# A nanobody against an Acinetobacter DUF1456 family protein

The site on this DUF1456 family protein from Acinetobacter poses a problem of mixed chemistry. Its helices and loops set aliphatic side chains among amides, acids and lysines, so a binder must cover nonpolar surface while leaving the polar groups a partner or access to water.

The target sequence is: MVKRRYYKPVTAETYRNLFDLDINGMRILEHLAATFCKSIYVRGGLEADRESCFRAGQNDVVQFILKQINRANDPNYKEQVND

The starting nanobody is: QVQLQESGGGLVQAGGSLRLSCAVSGSDFVYPRSDWYRQAPGKQRELVASLLGSGHTDYADSVKGRFTITRDNAKNTVYLQMNSLKPEDTAVYYCHARLYLLGPPVTLEDYWGQGTQVTVSS

Predicted starting complex, target first:
Amino acid sequence: MVKRRYYKPVTAETYRNLFDLDINGMRILEHLAATFCKSIYVRGGLEADRESCFRAGQNDVVQFILKQINRANDPNYKEQVND
Amino acid sequence: QVQLQESGGGLVQAGGSLRLSCAVSGSDFVYPRSDWYRQAPGKQRELVASLLGSGHTDYADSVKGRFTITRDNAKNTVYLQMNSLKPEDTAVYYCHARLYLLGPPVTLEDYWGQGTQVTVSS
Repeated sequence: MVKRRYYKPVTAETYRNLFDLDINGMRILEHLAATFCKSIYVRGGLEADRESCFRAGQNDVVQFILKQINRANDPNYKEQVND
Repeated sequence: QVQLQESGGGLVQAGGSLRLSCAVSGSDFVYPRSDWYRQAPGKQRELVASLLGSGHTDYADSVKGRFTITRDNAKNTVYLQMNSLKPEDTAVYYCHARLYLLGPPVTLEDYWGQGTQVTVSS
């Protein structure tokens, strides 16, 4: 008998299960942080401002993952459906 | 500012038990790894126990079966339960944490407590 698969909506707990509670996910998150979370401000004119914005974007993705883990660890957290 | 505060050390007779605590305070961090180290007089600091966010634990051979590391995520506190203590367990015990600081920028940092003395007498 083939069981139907359903993918639950992504929640903060989904992020915690993957990136905090799974050892490979934990290793991947460390690698992402090391790769993309550089010093954000770059000095020097218009091109440096664009680079600073780009680095802020890279950092924001990693920071978002960490915020989801914190949300899932919050004892007052209630499960919400994320897109 | 992240700070680590150890407690629970002291003097205990051989065969006894102690529970060490390490409370992590500060703002905007994520806690992927907790460790306990110890340093006896005249010896190098050695890893005693590790706990990953995954729940995976690892112990020094000399303490396996006697020591247990746990974490209370709601309190941001790590515990080391030490049972069947031996005089050889006498040392300063250090809490170590590896934390993401949310920033910006996100960084991954190591923090150490100041240590707590454990003395096991015959």

Residues are numbered sequentially along each chain, not by an antibody scheme. All structures and binding effects described here, however plausible, are computed and not measured.

At the start, the binder's CDR1 loop meets target Leu66, Ile69 and Asn70, and CDR2 meets target Asp20, Leu21 and Met26. CDR3 spans target Leu29 and Glu30, the loop bearing Cys37 and Ile40, and the helical stretch from Asn59 to Lys67.

1. With Val106Ala in place, the binder is predicted to underperform the starting design. In CDR3, valine packs against target Cys37, Val62, Gln63 and Leu66. Alanine keeps the backbone hydrogen bond to target Asn59 but packs only against Gln63. The missing methyl groups probably leave nonpolar surface uncovered, and a new contact between binder Tyr100 and target Ala33 does not compensate. Valine stays.

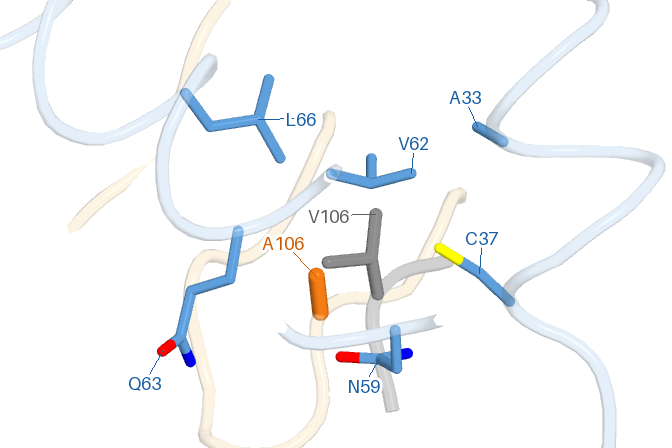
Val106Ala, with the old side chain in gray, the new one in orange, and target residues including Cys37, Val62, Gln63 and Leu66 in blue. In every panel, a dashed line is a polar contact in that particular model; some don't hold up in repeat predictions, and the text doesn't count them.

2. With Leu108Tyr in place, predicted binding is far weaker than for the starting design. This CDR3 leucine rests against target Glu30. The variant cannot be placed reliably on the target, so its contacts are unknown, though the longer, rigid ring may simply lack room. Leucine is retained.

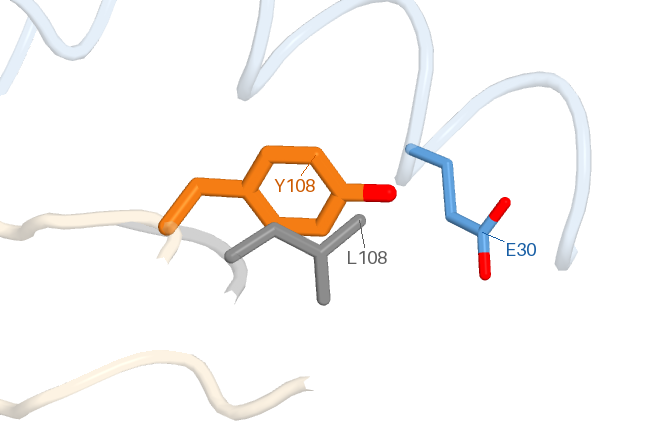
Leu108Tyr beside target Glu30.

3. The Ser54Ala variant is computed to bind more strongly than the starting design. Either residue at this CDR2 position makes a backbone-to-backbone hydrogen bond with target Asp20 and touches Leu21. Nearby, binder His56 gains a hydrogen bond to the backbone of target Leu21 and a contact with Ile23. A methyl group may suit the leucine better than a hydroxyl does, letting the loop settle. The swap is carried forward.

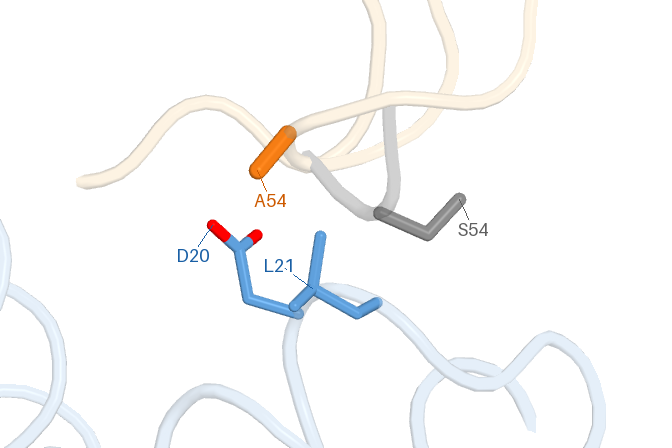
Ser54Ala with target Asp20 and Leu21, the old binder laid onto the new pose.

4. After Pro104Asp, predicted binding improves over the best design so far. The CDR3 proline only grazes target Ile40, Asn59 and Gln63, whereas aspartate packs against Ile40 and hydrogen-bonds to both amides. The backbone of binder Gly103 also bonds to these amides, while binder Leu102 gives up its bond to Gln63. Farther off, binder Asn73 bonds to the target's own Asn73. A carboxylate is a good acceptor for amide donors, and the new network apparently outweighs repulsion from nearby target Asp60. Asp104 joins Ala54 in the binder.

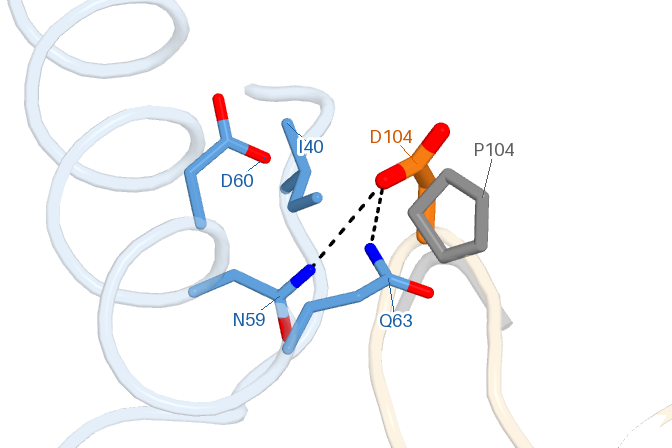
Pro104Asp with target Ile40, Asn59, Asp60 and Gln63.

5. For Tyr100Phe, modelled binding stays about level. The CDR3 ring still lies against target Leu29, Ala33 and Leu66, and it trades a hydrogen bond to the Glu30 backbone for packing against Met26 and Glu30. Binder Pro32 also gains contact with that pair, while binder His56 loses its bond to target Leu21 and binder Arg98 its salt bridge to Glu30. Added packing may balance the polar losses. Tyrosine stays.

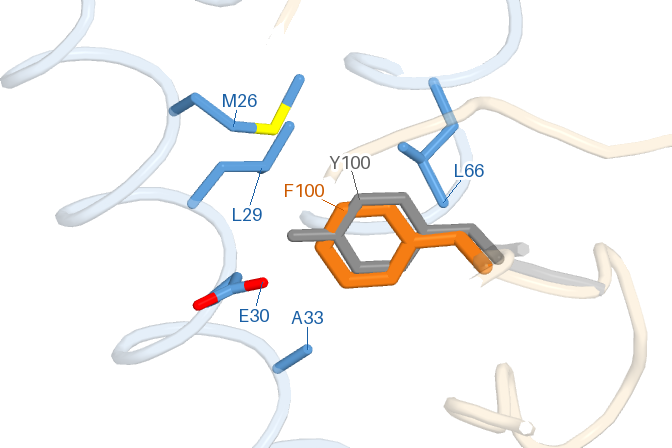
Tyr100Phe among target Met26, Leu29, Glu30, Ala33 and Leu66.

6. Ala54Ser lowers the binder's predicted affinity. The restored serine keeps the contacts with target Asp20 and Leu21 and adds Ile23, and binder Leu52 touches target Met26. However, binder His56 loses its bond to target Leu21, and the binder's framework loses the Asn73 hydrogen bond and the contact of Ala74 with target Pro75. The preference for alanine thus holds with Asp104 present, perhaps through the way the whole binder sits. Alanine is kept.

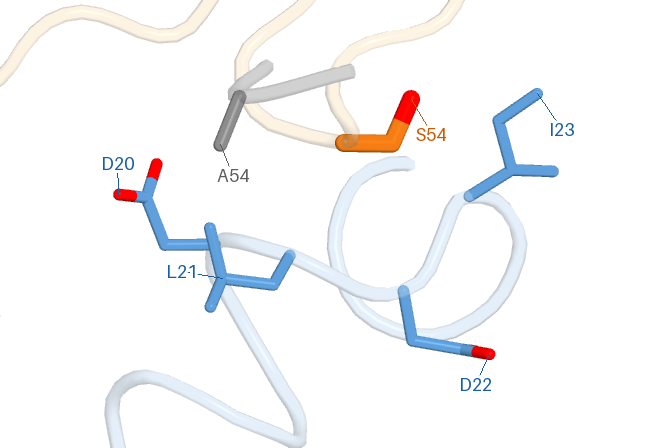
Ala54Ser with target Asp20, Leu21, Asp22 and Ile23, the old binder laid onto the new pose.

7. With Val30Ile in place, the binder is predicted to fall far short of the best design so far. In CDR1, valine covers target Leu66 and Ile69, while isoleucine touches Leu66 and Asn70. The backbone of binder Phe29 loses its hydrogen bond to target Asn70, and binder Asn73 parts from target Asn73. The extra carbon seems to displace this edge of the interface, a cost that new packing by binder Leu52, Arg98 and Leu108 does not repay. Valine remains.

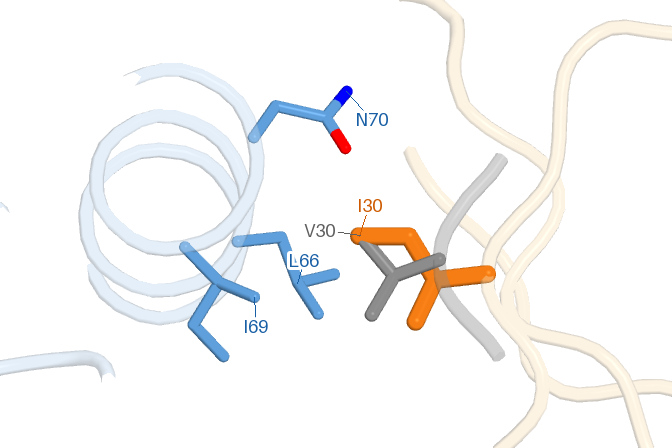
Val30Ile with target Leu66, Ile69 and Asn70.

8. With Pro105Ser in place, computed binding is weaker than for the best design so far. This CDR3 proline lies against target Cys37, Lys38 and Ile40, of which serine retains only Ile40. Binder Gly103 and Asp104 lose their hydrogen bonds to target Asn59, and Asp104 leaves target Ile40. The proline ring probably both supplies surface and restrains the backbone so that its neighbours meet their partners. The swap is dropped.

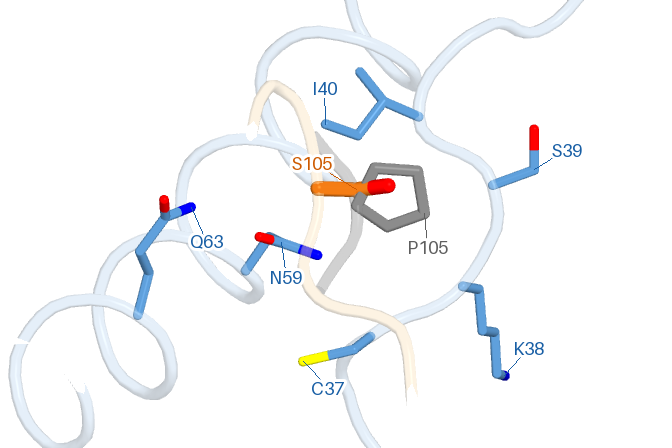
Pro105Ser with target Cys37, Lys38, Ile40 and Asn59.

9. The Pro105Asp variant is expected to bind far less strongly than the best design so far. Like serine, aspartate keeps only target Ile40. Binder Gly103 again loses its bond to target Asn59, binder Asp104 leaves Ile40, and binder Leu102 leaves target Lys67. Another negative charge beside Asp104 may compound the loss of the ring, although the contacts do not establish why the penalty is so much larger. Proline stays.

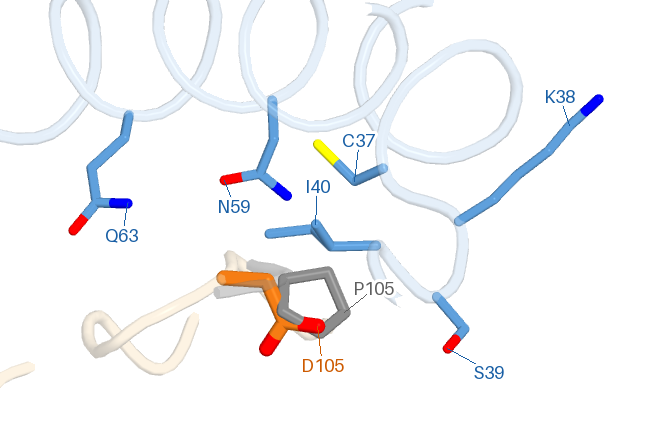
Pro105Asp with target Cys37, Lys38, Ile40 and Asn59.

10. After His56Tyr, predicted binding remains comparable. Tyrosine preserves this CDR2 residue's hydrogen bond to the backbone of target Leu21 and its packing against Ile23, and also reaches Asp22. Either ring seems able to cover this stretch, and the added contact brings no evident benefit. Histidine is retained.

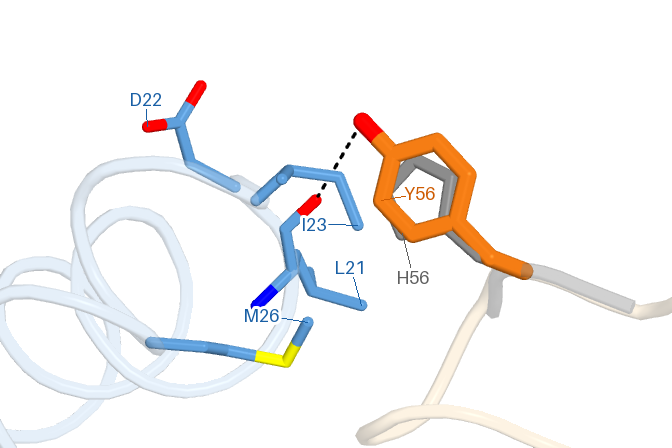
His56Tyr with target Leu21, Asp22, Ile23 and Met26.

11. For Tyr100Arg, modelled binding goes down sharply. Tyrosine occupies a nonpolar patch formed by target Leu29, Ala33 and Leu66, and the arginine variant yields no trustworthy arrangement of the complex. Although target Glu30 offers an opposite charge nearby, burying a guanidinium group on that patch is probably costly, a reading consistent with the tolerance for phenylalanine. Tyrosine stays.

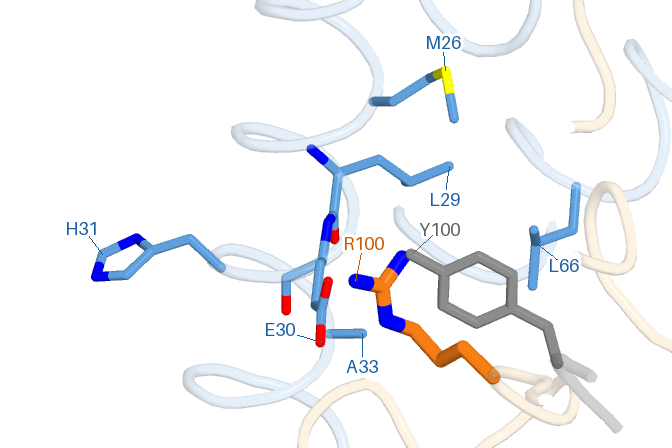
Tyr100Arg laid onto the earlier design's pose, with target Leu29, Glu30, Ala33 and Leu66.

12. His56Phe leaves predicted affinity about unchanged. Phenylalanine cannot make histidine's hydrogen bond to the backbone of target Leu21, but it packs against Leu21, Asp22 and Ile23. That bond therefore seems replaceable by ring packing, which cautions against crediting it alone for the benefit of binder Ala54. Histidine remains.

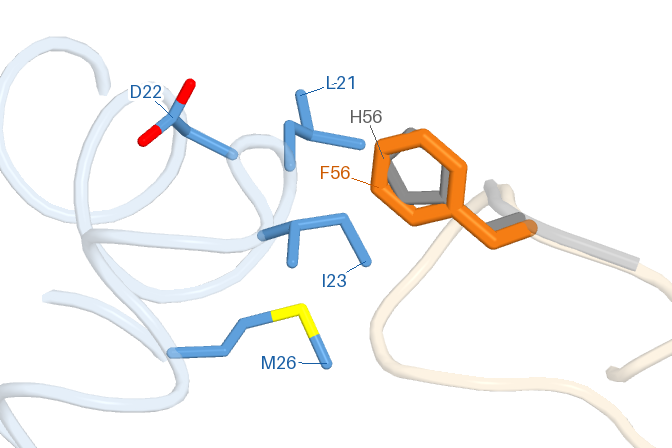
His56Phe with target Leu21, Asp22, Ile23 and Met26.

13. With Pro32Phe in place, the binder is predicted to outbind the best design so far. The CDR1 proline scarcely reaches target Met26, whereas phenylalanine lies against both Met26 and Glu30. Binder Leu52 also comes into contact with Met26, while binder Arg98 loses its salt bridge to Glu30. Aromatic rings pair well with methionine's polarizable side chain, and covering this surface is plausibly worth more than the ion pair. Phe32 is carried forward with Ala54 and Asp104.

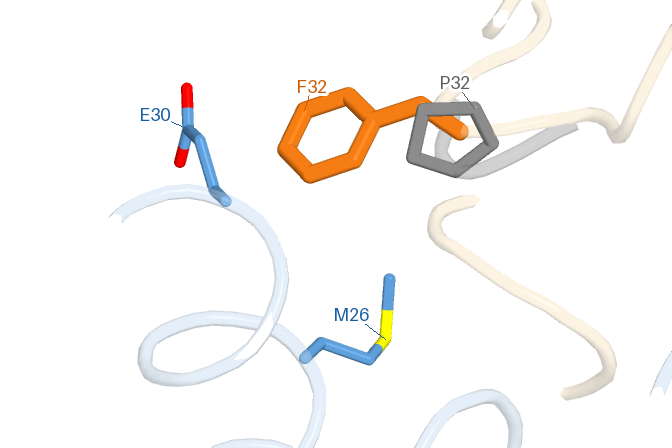
Pro32Phe with target Met26 and Glu30.

14. With Leu102Ile in place, computed binding is about the same as for the best design so far. Both isomers at this CDR3 position touch target Gln63, Leu66 and Lys67. This part of the helix appears to accept an aliphatic group of that size with either branching pattern. Leucine is kept.

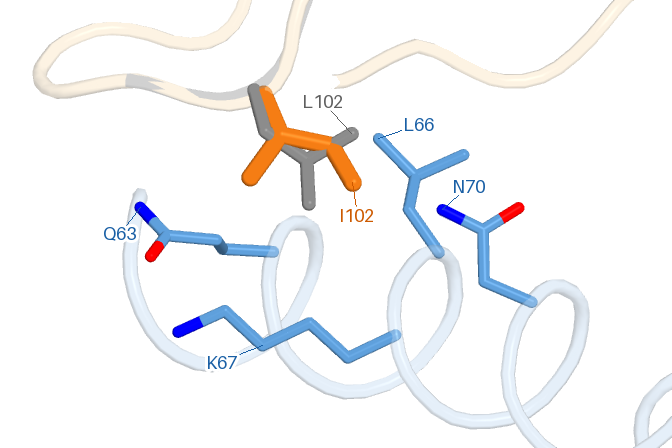
Leu102Ile with target Gln63, Leu66, Lys67 and Asn70.

15. The Val106Phe variant is predicted to bind far less strongly than the best design so far. Valine fits against target Cys37, Gln63 and Leu66, with its backbone bonded to Asn59. No dependable structure emerges for the variant, so crowding by the ring is only an inference. Together with the alanine result, it suggests a space close to valine's size. Valine stays.

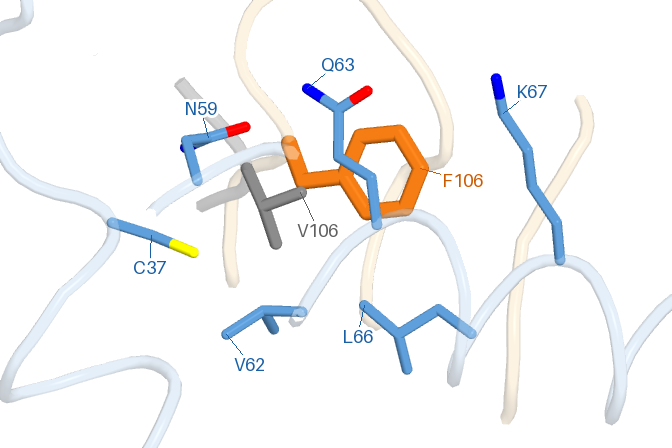
Val106Phe with target Cys37, Asn59, Val62, Gln63 and Leu66.

16. After Val30Pro, predicted binding deteriorates. Proline keeps contact with target Leu66 and Ile69 and adds Asn70, but binder Phe29 loses its backbone bond to Asn70, and binder His56 its bond to target Leu21. Isoleucine also breaks the Phe29 bond, which suggests that valine serves by packing while leaving the adjacent backbone well placed. The swap is dropped.

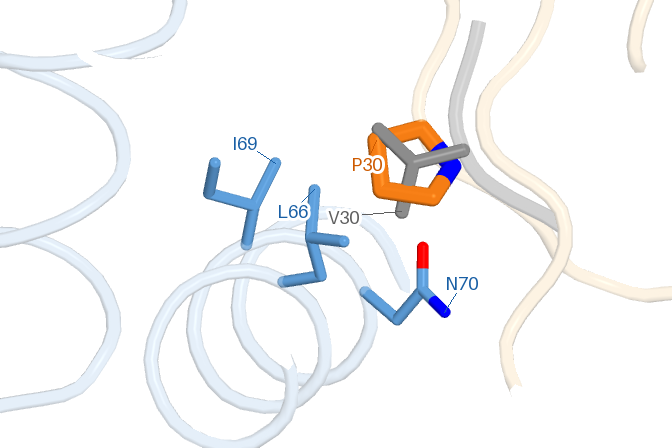
Val30Pro with target Leu66, Ile69 and Asn70.

17. For Leu52Phe, modelled binding holds roughly steady. Both side chains at this CDR2 position rest on target Met26, and binder His56 gains a hydrogen bond to the backbone of target Ile23. With binder Phe32 already against the methionine, another ring may have little left to cover. Leucine remains.

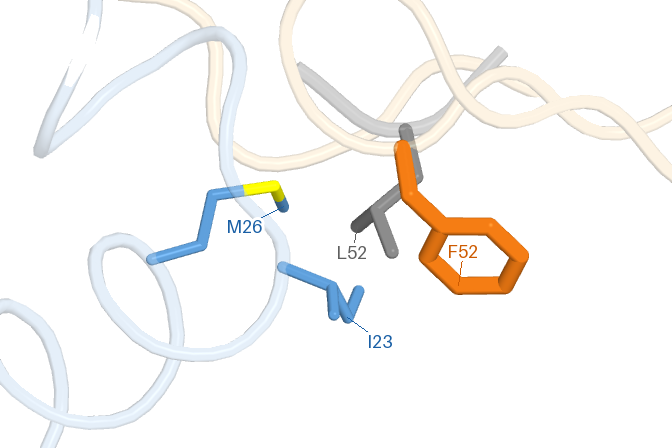
Leu52Phe with target Ile23 and Met26.

The best design overall is Pro32Phe/Ser54Ala/Pro104Asp. It is predicted to bind far better than the starting nanobody, and its interface is modelled with confidence.

Its sequence is: QVQLQESGGGLVQAGGSLRLSCAVSGSDFVYFRSDWYRQAPGKQRELVASLLGAGHTDYADSVKGRFTITRDNAKNTVYLQMNSLKPEDTAVYYCHARLYLLGDPVTLEDYWGQGTQVTVSS

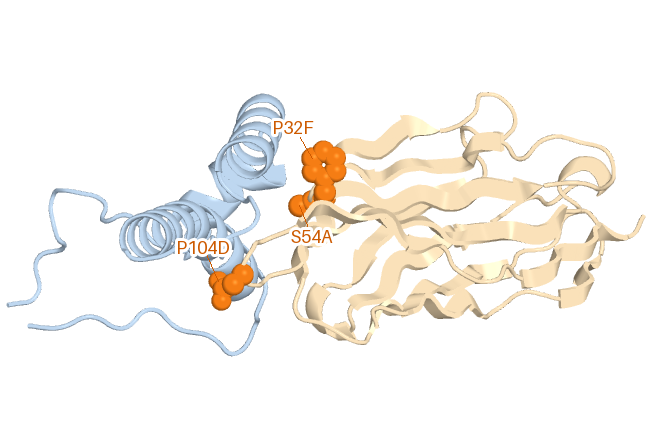
The final complex, with the target in pale blue, the binder in pale orange, and the side chains that differ from the start as orange spheres.

The predictions favor a binder that combines closely fitted nonpolar side chains with hydrogen bonds to the target's amides. In CDR3, this means tyrosine or phenylalanine at 100 over target Leu29 and Leu66, leucine or isoleucine at 102, and valine at 106 against target Cys37, Gln63 and Leu66. Binder Asp104 and the Gly103 backbone pair with target Asn59 and Gln63, apparently supported by binder Pro105. In CDR1, the favored residues are valine at 30, against target Leu66 and Ile69, and phenylalanine at 32, over target Met26 and Glu30. CDR2 fares better with alanine than serine at 54, but accepts leucine or phenylalanine at 52 and histidine, tyrosine or phenylalanine at 56.

The same predictions argue against replacing binder Pro105 with serine or aspartate, shrinking Val106 or putting proline at 30. Along with aspartate at 105, the heaviest computed penalties come from arginine at 100 and from the bulkier side chains tried at 30, 106 and 108. Added bulk is favored where the original residue hardly reaches the target, and is neutral or costly where a side chain already packs against it.